Scientist: The target is a Tat pathway signal sequence domain protein from Cohaesibacter. Its site lies mostly on beta strands and mixes nonpolar and charged side chains.

The target sequence is: MRTLIFSTVVSCLTLIQPALAQQGGSLDLELNNSVQHDGVCRLSFMVRNGLTVPVKDVGLEVVLLNKDGLAQDFMMLRTGELIKGKRRVRQFDLPDVSCGDIGEILINDVADCQGEGLSPANCLAVLSASSRTSIKLGL

The starting 70-residue minibinder is: GKYELIEEEYEFYKSNGKIRFVNAEFILRDKEDGELLEVFVAYLLHGKDLTEDEVIERIRKFVRENYDVD

This is the structural model for those sequences.
Amino acid sequence: MRTLIFSTVVSCLTLIQPALAQQGGSLDLELNNSVQHDGVCRLSFMVRNGLTVPVKDVGLEVVLLNKDGLAQDFMMLRTGELIKGKRRVRQFDLPDVSCGDIGEILINDVADCQGEGLSPANCLAVLSASSRTSIKLGL
Amino acid sequence: GKYELIEEEYEFYKSNGKIRFVNAEFILRDKEDGELLEVFVAYLLHGKDLTEDEVIERIRKFVRENYDVD
């Protein structure tokens, strides 16, 4: 009997599963509010852990682009700890900055991404960015 | 003031030996109810050539003035 068992053999078992970037998971970052207080621009970000593992911290290098699209300044945005499903508001005070001079905040890089199975690369792959303000938040 | 300072931390980001920007985190305690408030400051130098101590002093001044800290 020459059974054609080989057809199941390799089972095309693509055991290559994307680390954790697949299906139903995202890190969500929303520029939720921008408020000018005299010489201070206050930015509020809503961060959500839509992944299946806790996030210890995500460090994002962002670039402030002016209204002409020109890079002005860099800053670091850190999320802090986010257990599975958690949303959190992170408010940053930017002294000596006018919110009206910012056209876009560009996420330039994931500097680090801490948590079990997390890396800058796989966190970047699942990062989602949006804005509820006149300032764009881009990837 | 309304708050007392519990913790302050600074993370300096440098290029070519100069500070580019500084992230600061403050933990303040409301003196009335004991609740903690986290304050995050992203201090952008805009090309100014300041020492770490000069930047820390500017950030502390900002927080004390804007959050009514002792």

Colleague: The structures here are computed, so every effect on binding is a prediction rather than a measurement. Each mutant is compared with the parent, the best design so far.

Scientist: In the binder's third strand, A42 touches target M75 and L94 and pairs with D93's backbone, while L44 touches target D73 and V97. Helix residue Y67 hydrogen-bonds to target R42 and D93. What do A42N, L44Y and Y67F do?

Colleague: They are predicted to diminish binding sharply. No reliable bound arrangement emerges, so contacts cannot tell us which substitution is responsible.

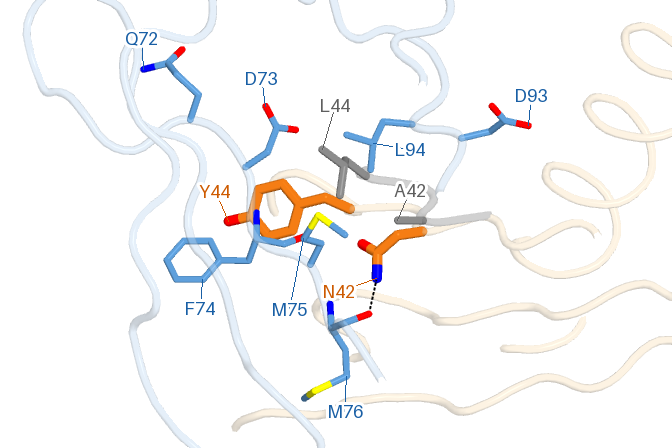
A42N and L44Y near target D73, M75 and L94, with old side chains gray, new ones orange and target residues blue. These views use one predicted model apiece and draw its polar contacts as dashes; only those that persist from model to model count as bonds in the text.

Scientist: What if the same two strand residues, over target M75, L94, D73 and V97, change by A42M and L44R?

Colleague: Predicted binding falls steeply. M42 adds target F92, R44 trades target V97 for M75, and binder H46 loses its hydrogen bond to target D73. Methionine may be too long here, or arginine's charge may suit the nonpolar surroundings poorly.

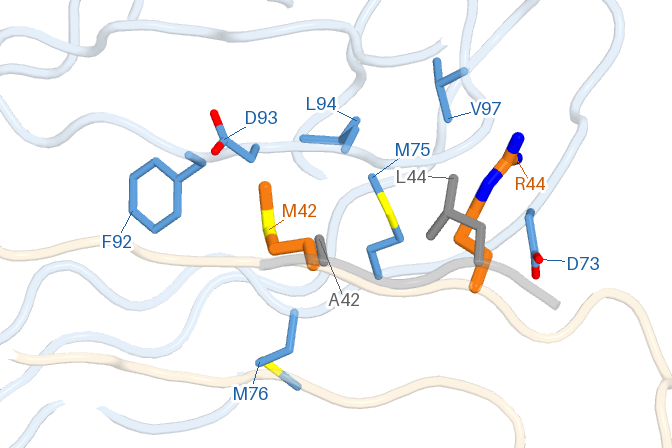
A42M and L44R near target D73, M75, F92 and V97.

Scientist: R20, in the second strand, touches target F74. In the third, F40 lies against target R90 and F92, and V41 against target P95. How about R20E, F40D and V41A?

Colleague: That combination is predicted to diminish binding greatly. D40 forms a salt bridge with target R90, but binder positions 20, 41 and 42 lose target F74, P95 and L94, respectively. One charge pair probably cannot replace so much packing.

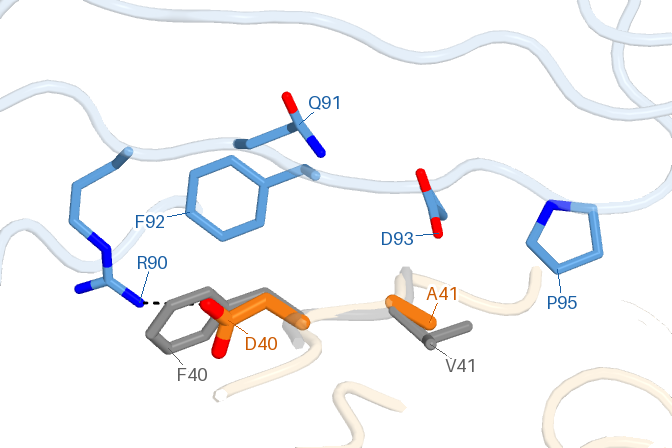
F40D and V41A beside target R90, F92, D93 and P95.

Scientist: First-strand E11 forms a salt bridge with target R78. What happens with E11L, R20N and A42S, which also alter the partners of target F74, M75 and L94?

Colleague: A large loss of binding is predicted. Binder L11 and Y13 no longer bond to target R78, N20 only grazes target F74, and S42 loses target M75. The damage may be spread across polar and nonpolar contacts.

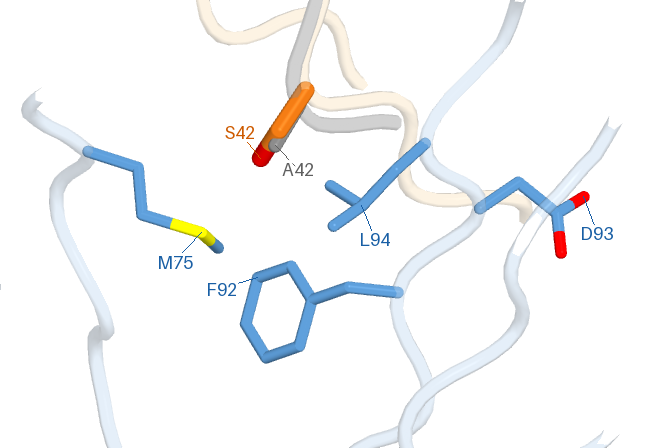
A42S among target M75, F92, D93 and L94.

Scientist: And R20K with Y67F, at the contacts with target F74, R42 and D93?

Colleague: These are predicted to diminish binding severely. K20 keeps the charge but has no stable partner, and F67 lacks the hydroxyl that bonded to target R42 and D93. Even conservative substitutions can apparently remove the very group that matters.

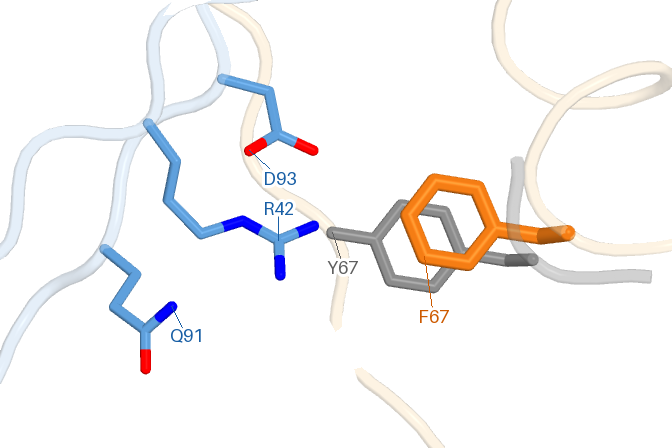
Y67F beside target R42, Q91 and D93.

Scientist: Second-strand F21 covers target F74, M75 and M76, while helix residue F62 meets target V40, D93 and P95. What of R20K, F21W and F62M?

Colleague: Modelled binding is much weaker. K20 disengages, W21 loses target M76, M62 loses target D93, and binder L44 leaves target V97. The new shapes seem to fit less closely.

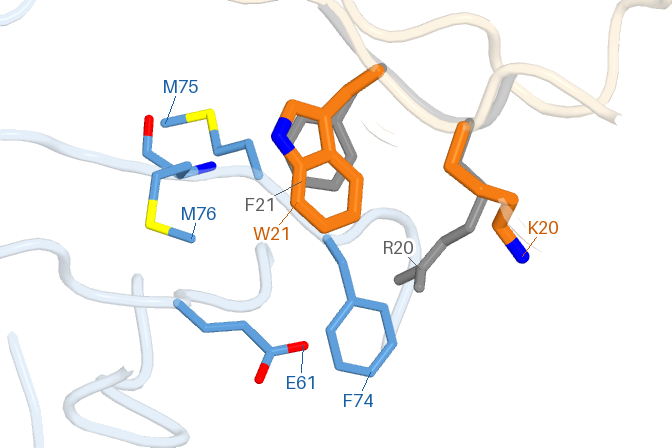
F21W and R20K near target F74, M75 and M76.

Scientist: First-strand Y13 touches target M76 and hydrogen-bonds to R78. How does Y13E fare with F40M, over target R90 and F92, and Y67H, beside target R42 and D93?

Colleague: This mutant is predicted to diminish binding. M40 keeps its partners and binder R20 gains a salt bridge to target E61, but E13 loses contact and H67 bonds only to target D93. Those losses likely outweigh the gain.

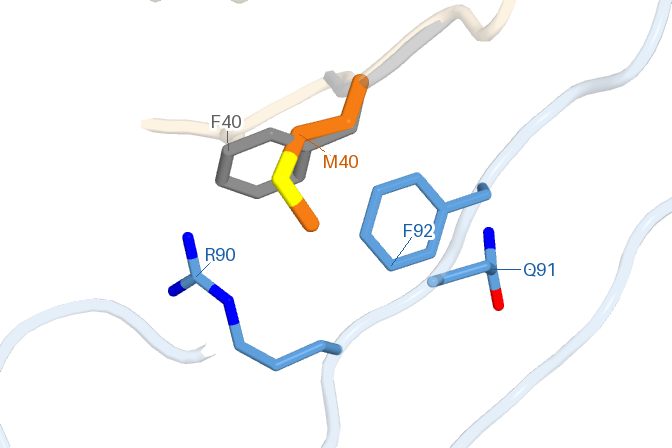
F40M against target R90, Q91 and F92.

Scientist: First-strand S15 has no stable partner, F40 touches target R90 and F92, and L44 touches target D73 and V97. What about S15K, F40Q and L44F?

Colleague: Together they are predicted to boost binding, and this mutant becomes the parent. F44 keeps leucine's contacts and adds target L64, M75 and L94. K15 makes no lasting contact and Q40 loses target R90, so the ring's wider nonpolar coverage is the likeliest explanation, though its effect is not isolated.

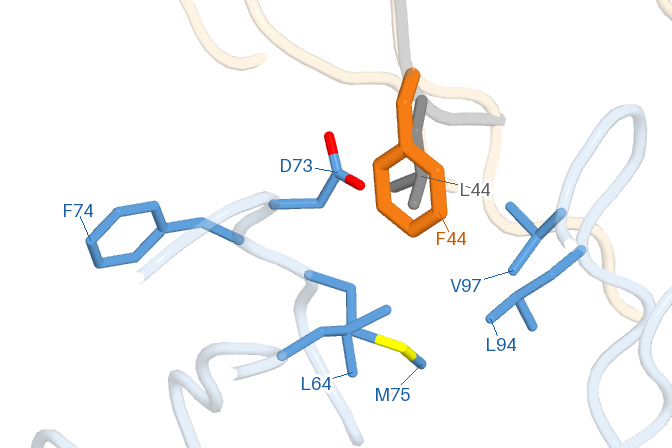
L44F among target L64, D73, M75, L94 and V97.

Scientist: In the second strand, N23 hydrogen-bonds to target M76's backbone and E25 brushes target R90. A42 still pairs with target D93. What follows from N23Y, E25D and A42P?

Colleague: They are predicted to diminish binding drastically, and the binder cannot be placed with confidence. Proline lacks a backbone amide hydrogen and could disrupt strand pairing, while tyrosine removes N23's bonding amide, but no contacts confirm either explanation.

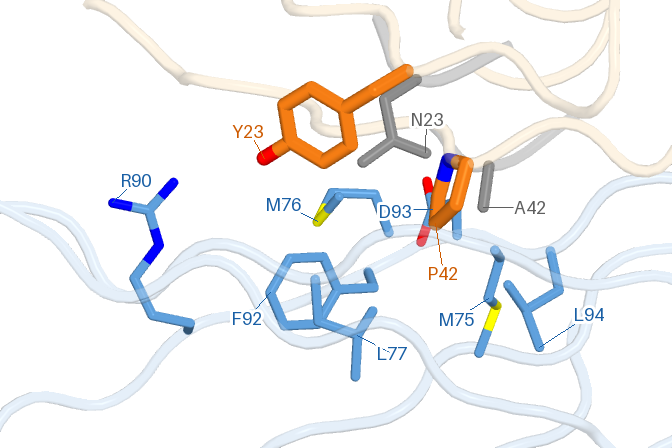
A42P and N23Y near target M76, F92 and D93.

Scientist: In this parent, Y13 rests on target M76, and A42 on target M75 and L94. What do Y13F and A42V give?

Colleague: A boost in predicted binding, so both carry forward. F13 retains target M76, while V42 adds target F92 and keeps the backbone bond to D93. Valine suits strands and may fill spare room, although the pair shares the credit.

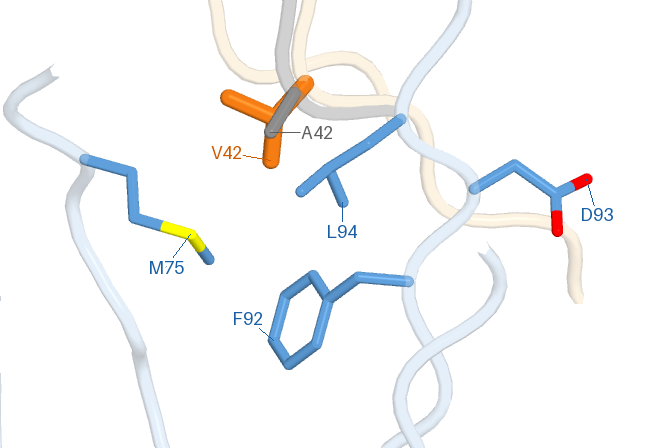
A42V among target M75, F92, D93 and L94.

Scientist: V42 and F44 now span target L64, D73, M75, F92, L94 and V97. How do V42T and F44I compare?

Colleague: They are predicted to diminish binding. T42 loses target F92, and I44 reaches only target D73. A polar hydroxyl and a shorter side chain probably cover this greasy patch less well.

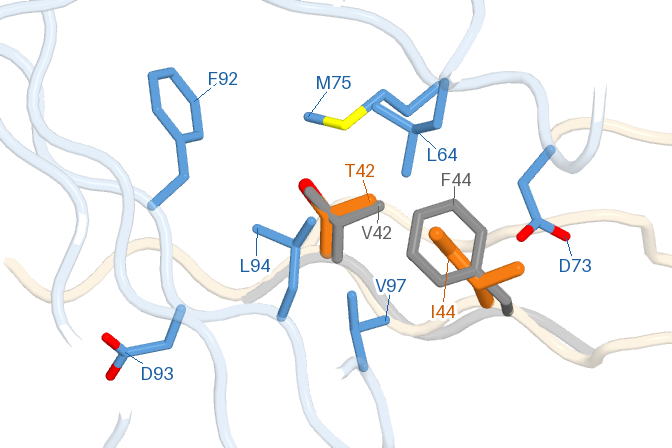
V42T and F44I near target L64, M75, F92 and V97.

Scientist: R20 now just skims target F74, Q40 touches target F92, and V42 meets target M75, F92 and L94. What about R20Y, Q40L and V42Y?

Colleague: Expected binding drops sharply. Y20 stays marginal, L40 adds target R90 and Q91, Y42 bonds to target M76's backbone, and binder E25 pairs with target R90. Those gains leave the result unexplained, though binder F21 loses target F74, perhaps because added bulk shifts the interface.

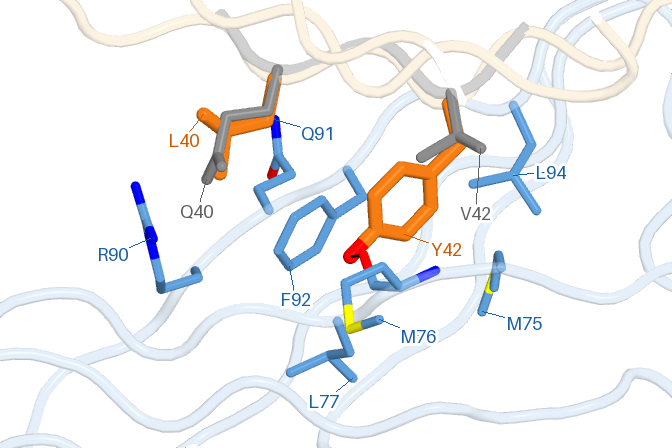
V42Y and Q40L near target M76, R90 and F92.

Scientist: Third-strand E38 forms a salt bridge with target R90, F21 covers target F74 through M76, and F44 sits in the patch around target L64. What do F21Y, E38D and F44Y do?

Colleague: Predicted binding is about unchanged, and the parent stays. Y21 and Y44 bond to the backbones of target M76 and F74, respectively. However, Y44 loses target L64 and M75, and the shorter D38 loses the salt bridge, so gains and losses may cancel.

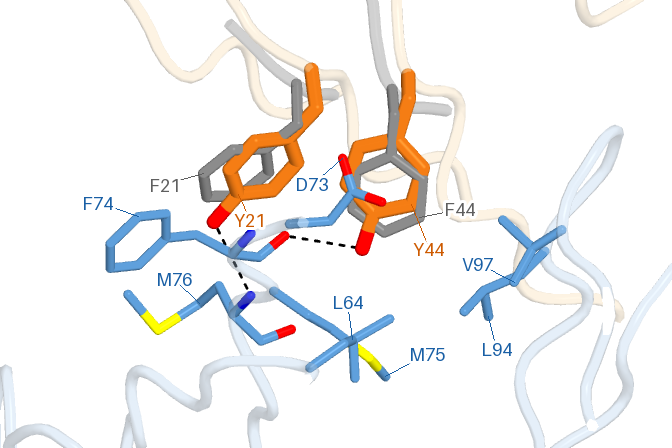
F44Y and F21Y near target L64, F74, M75 and M76.

Scientist: V41 touches target P95, and loop residue H46 hydrogen-bonds to target D73. And with V41I and H46W?

Colleague: The pair is predicted to diminish binding. I41 keeps target P95, W46 lies against target Q72 and D73 without the hydrogen bond, and binder R20 gains a salt bridge to target D73. The cause is unclear, though tryptophan may be too bulky for the loop.

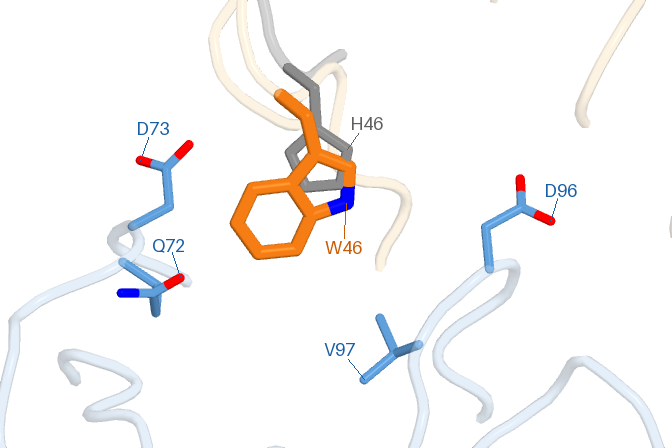
H46W beside target Q72, D73, D96 and V97.

Scientist: F13 touches target M76, R20 brushes target F74, and F21 spans both. How do F13L, R20F and F21Y fare?

Colleague: They are predicted to diminish binding strongly. F20 settles against target F74 and Y21 bonds to target M76's backbone, but L13 loses contact. Since F21Y also appears in a neutral mutant, suspicion falls more on the other substitutions.

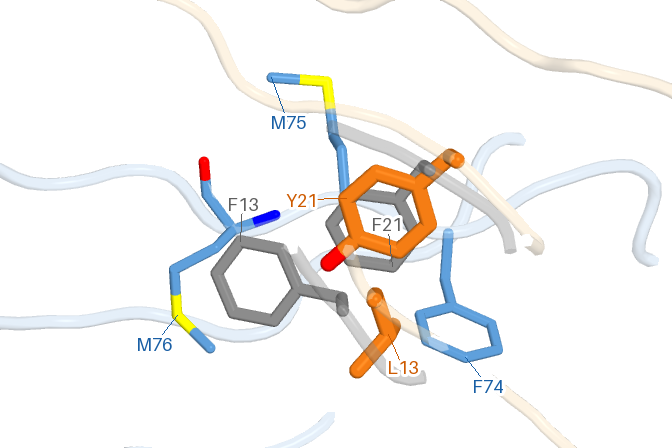
F21Y and F13L near target F74, M75 and M76.

Scientist: What about E11Q, at the salt bridge with target R78, plus F21L, over target F74 through M76?

Colleague: The prediction is far weaker binding. Q11 disengages and L21 barely reaches target F74. Binder F13 also loses its packing on target M76, and binder N23 its hydrogen bond there, suggesting that this whole edge loosens.

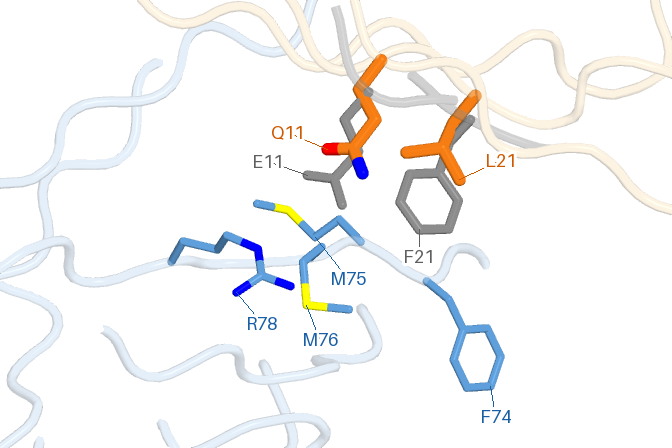
F21L and E11Q near target F74, M76 and R78.

Scientist: Helix residue N66 has no stable partner. What if N66F accompanies F21S, over target F74 through M76, and H46A, at the bond to target D73?

Colleague: This is predicted to boost binding, and all three join the parent. S21 touches target M75 and bonds to M76's backbone, A46 only grazes target D73, and F66 reaches target H37 and V40. Binder F13 gains target E61 and F74, though F44 loses target L94. The new helix contact may help, and the small serine may let its neighbors approach.

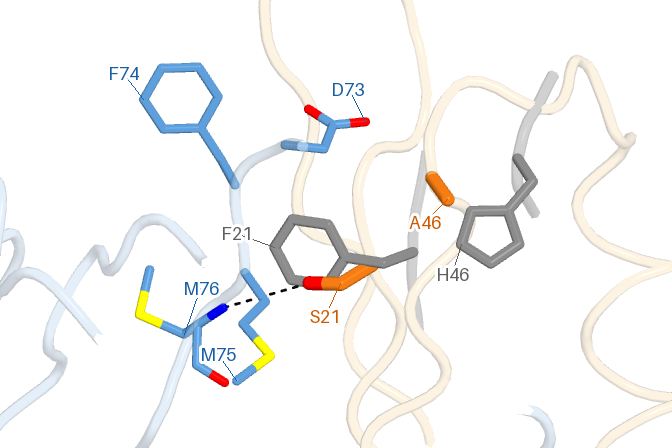
F21S and H46A near target D73, F74, M75 and M76.

Scientist: K15 now touches target F74 and forms a salt bridge with E61, while third-strand V39 skims target D93. What do K15E and V39S do?

Colleague: They are predicted to diminish binding. S39 remains peripheral and E15 loses both partners, plausibly through repulsion from target E61. Binder F13, R20 and S21 also lose some packing, which new contacts elsewhere apparently fail to offset.

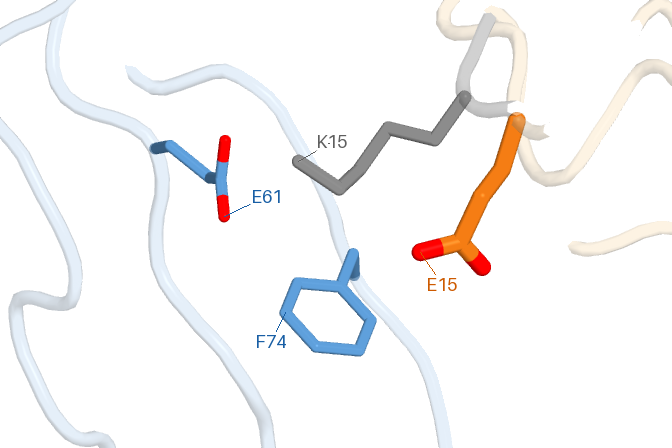
K15E beside target E61 and F74.

Scientist: Which design comes out best overall?

Colleague: The one carrying Y13F, S15K, F21S, F40Q, A42V, L44F, H46A and N66F. It is predicted to bind far better than the start, with a confidently modelled interface.

Its sequence is: GKYELIEEEYEFFKKNGKIRSVNAEFILRDKEDGELLEVQVVYFLAGKDLTEDEVIERIRKFVREFYDVD

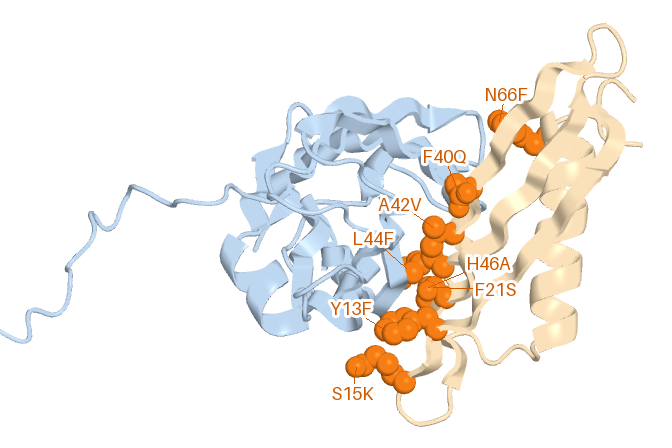
The final complex, with the target pale blue, the binder pale orange and side chains that differ from the start as orange spheres.

Scientist: So what does this target want from a binder?

Colleague: The predictions favor a strand whose positions 40 and 42 pair with target D93's backbone. A compact, nonpolar valine at binder 42 and phenylalanine at 44 cover target L64, M75, F92, L94 and V97. On the helix, aromatic F62 and F66 meet target V40, while Y67's hydroxyl links target R42 and D93.

Around target M76, they favor a ring at binder 13, a hydrogen-bonding serine at 21 and asparagine at 23. Complementary charges border this area, with binder E11, K15 and R20 facing target R78, E61 and D73, respectively.

They disfavor polar residues, bulky residues or proline at binder 42, arginine or isoleucine at 44, tryptophan at 46, a negative charge at 15, and replacing E11, R20 or Y67. Because every mutant combines substitutions, each of these preferences remains an inference.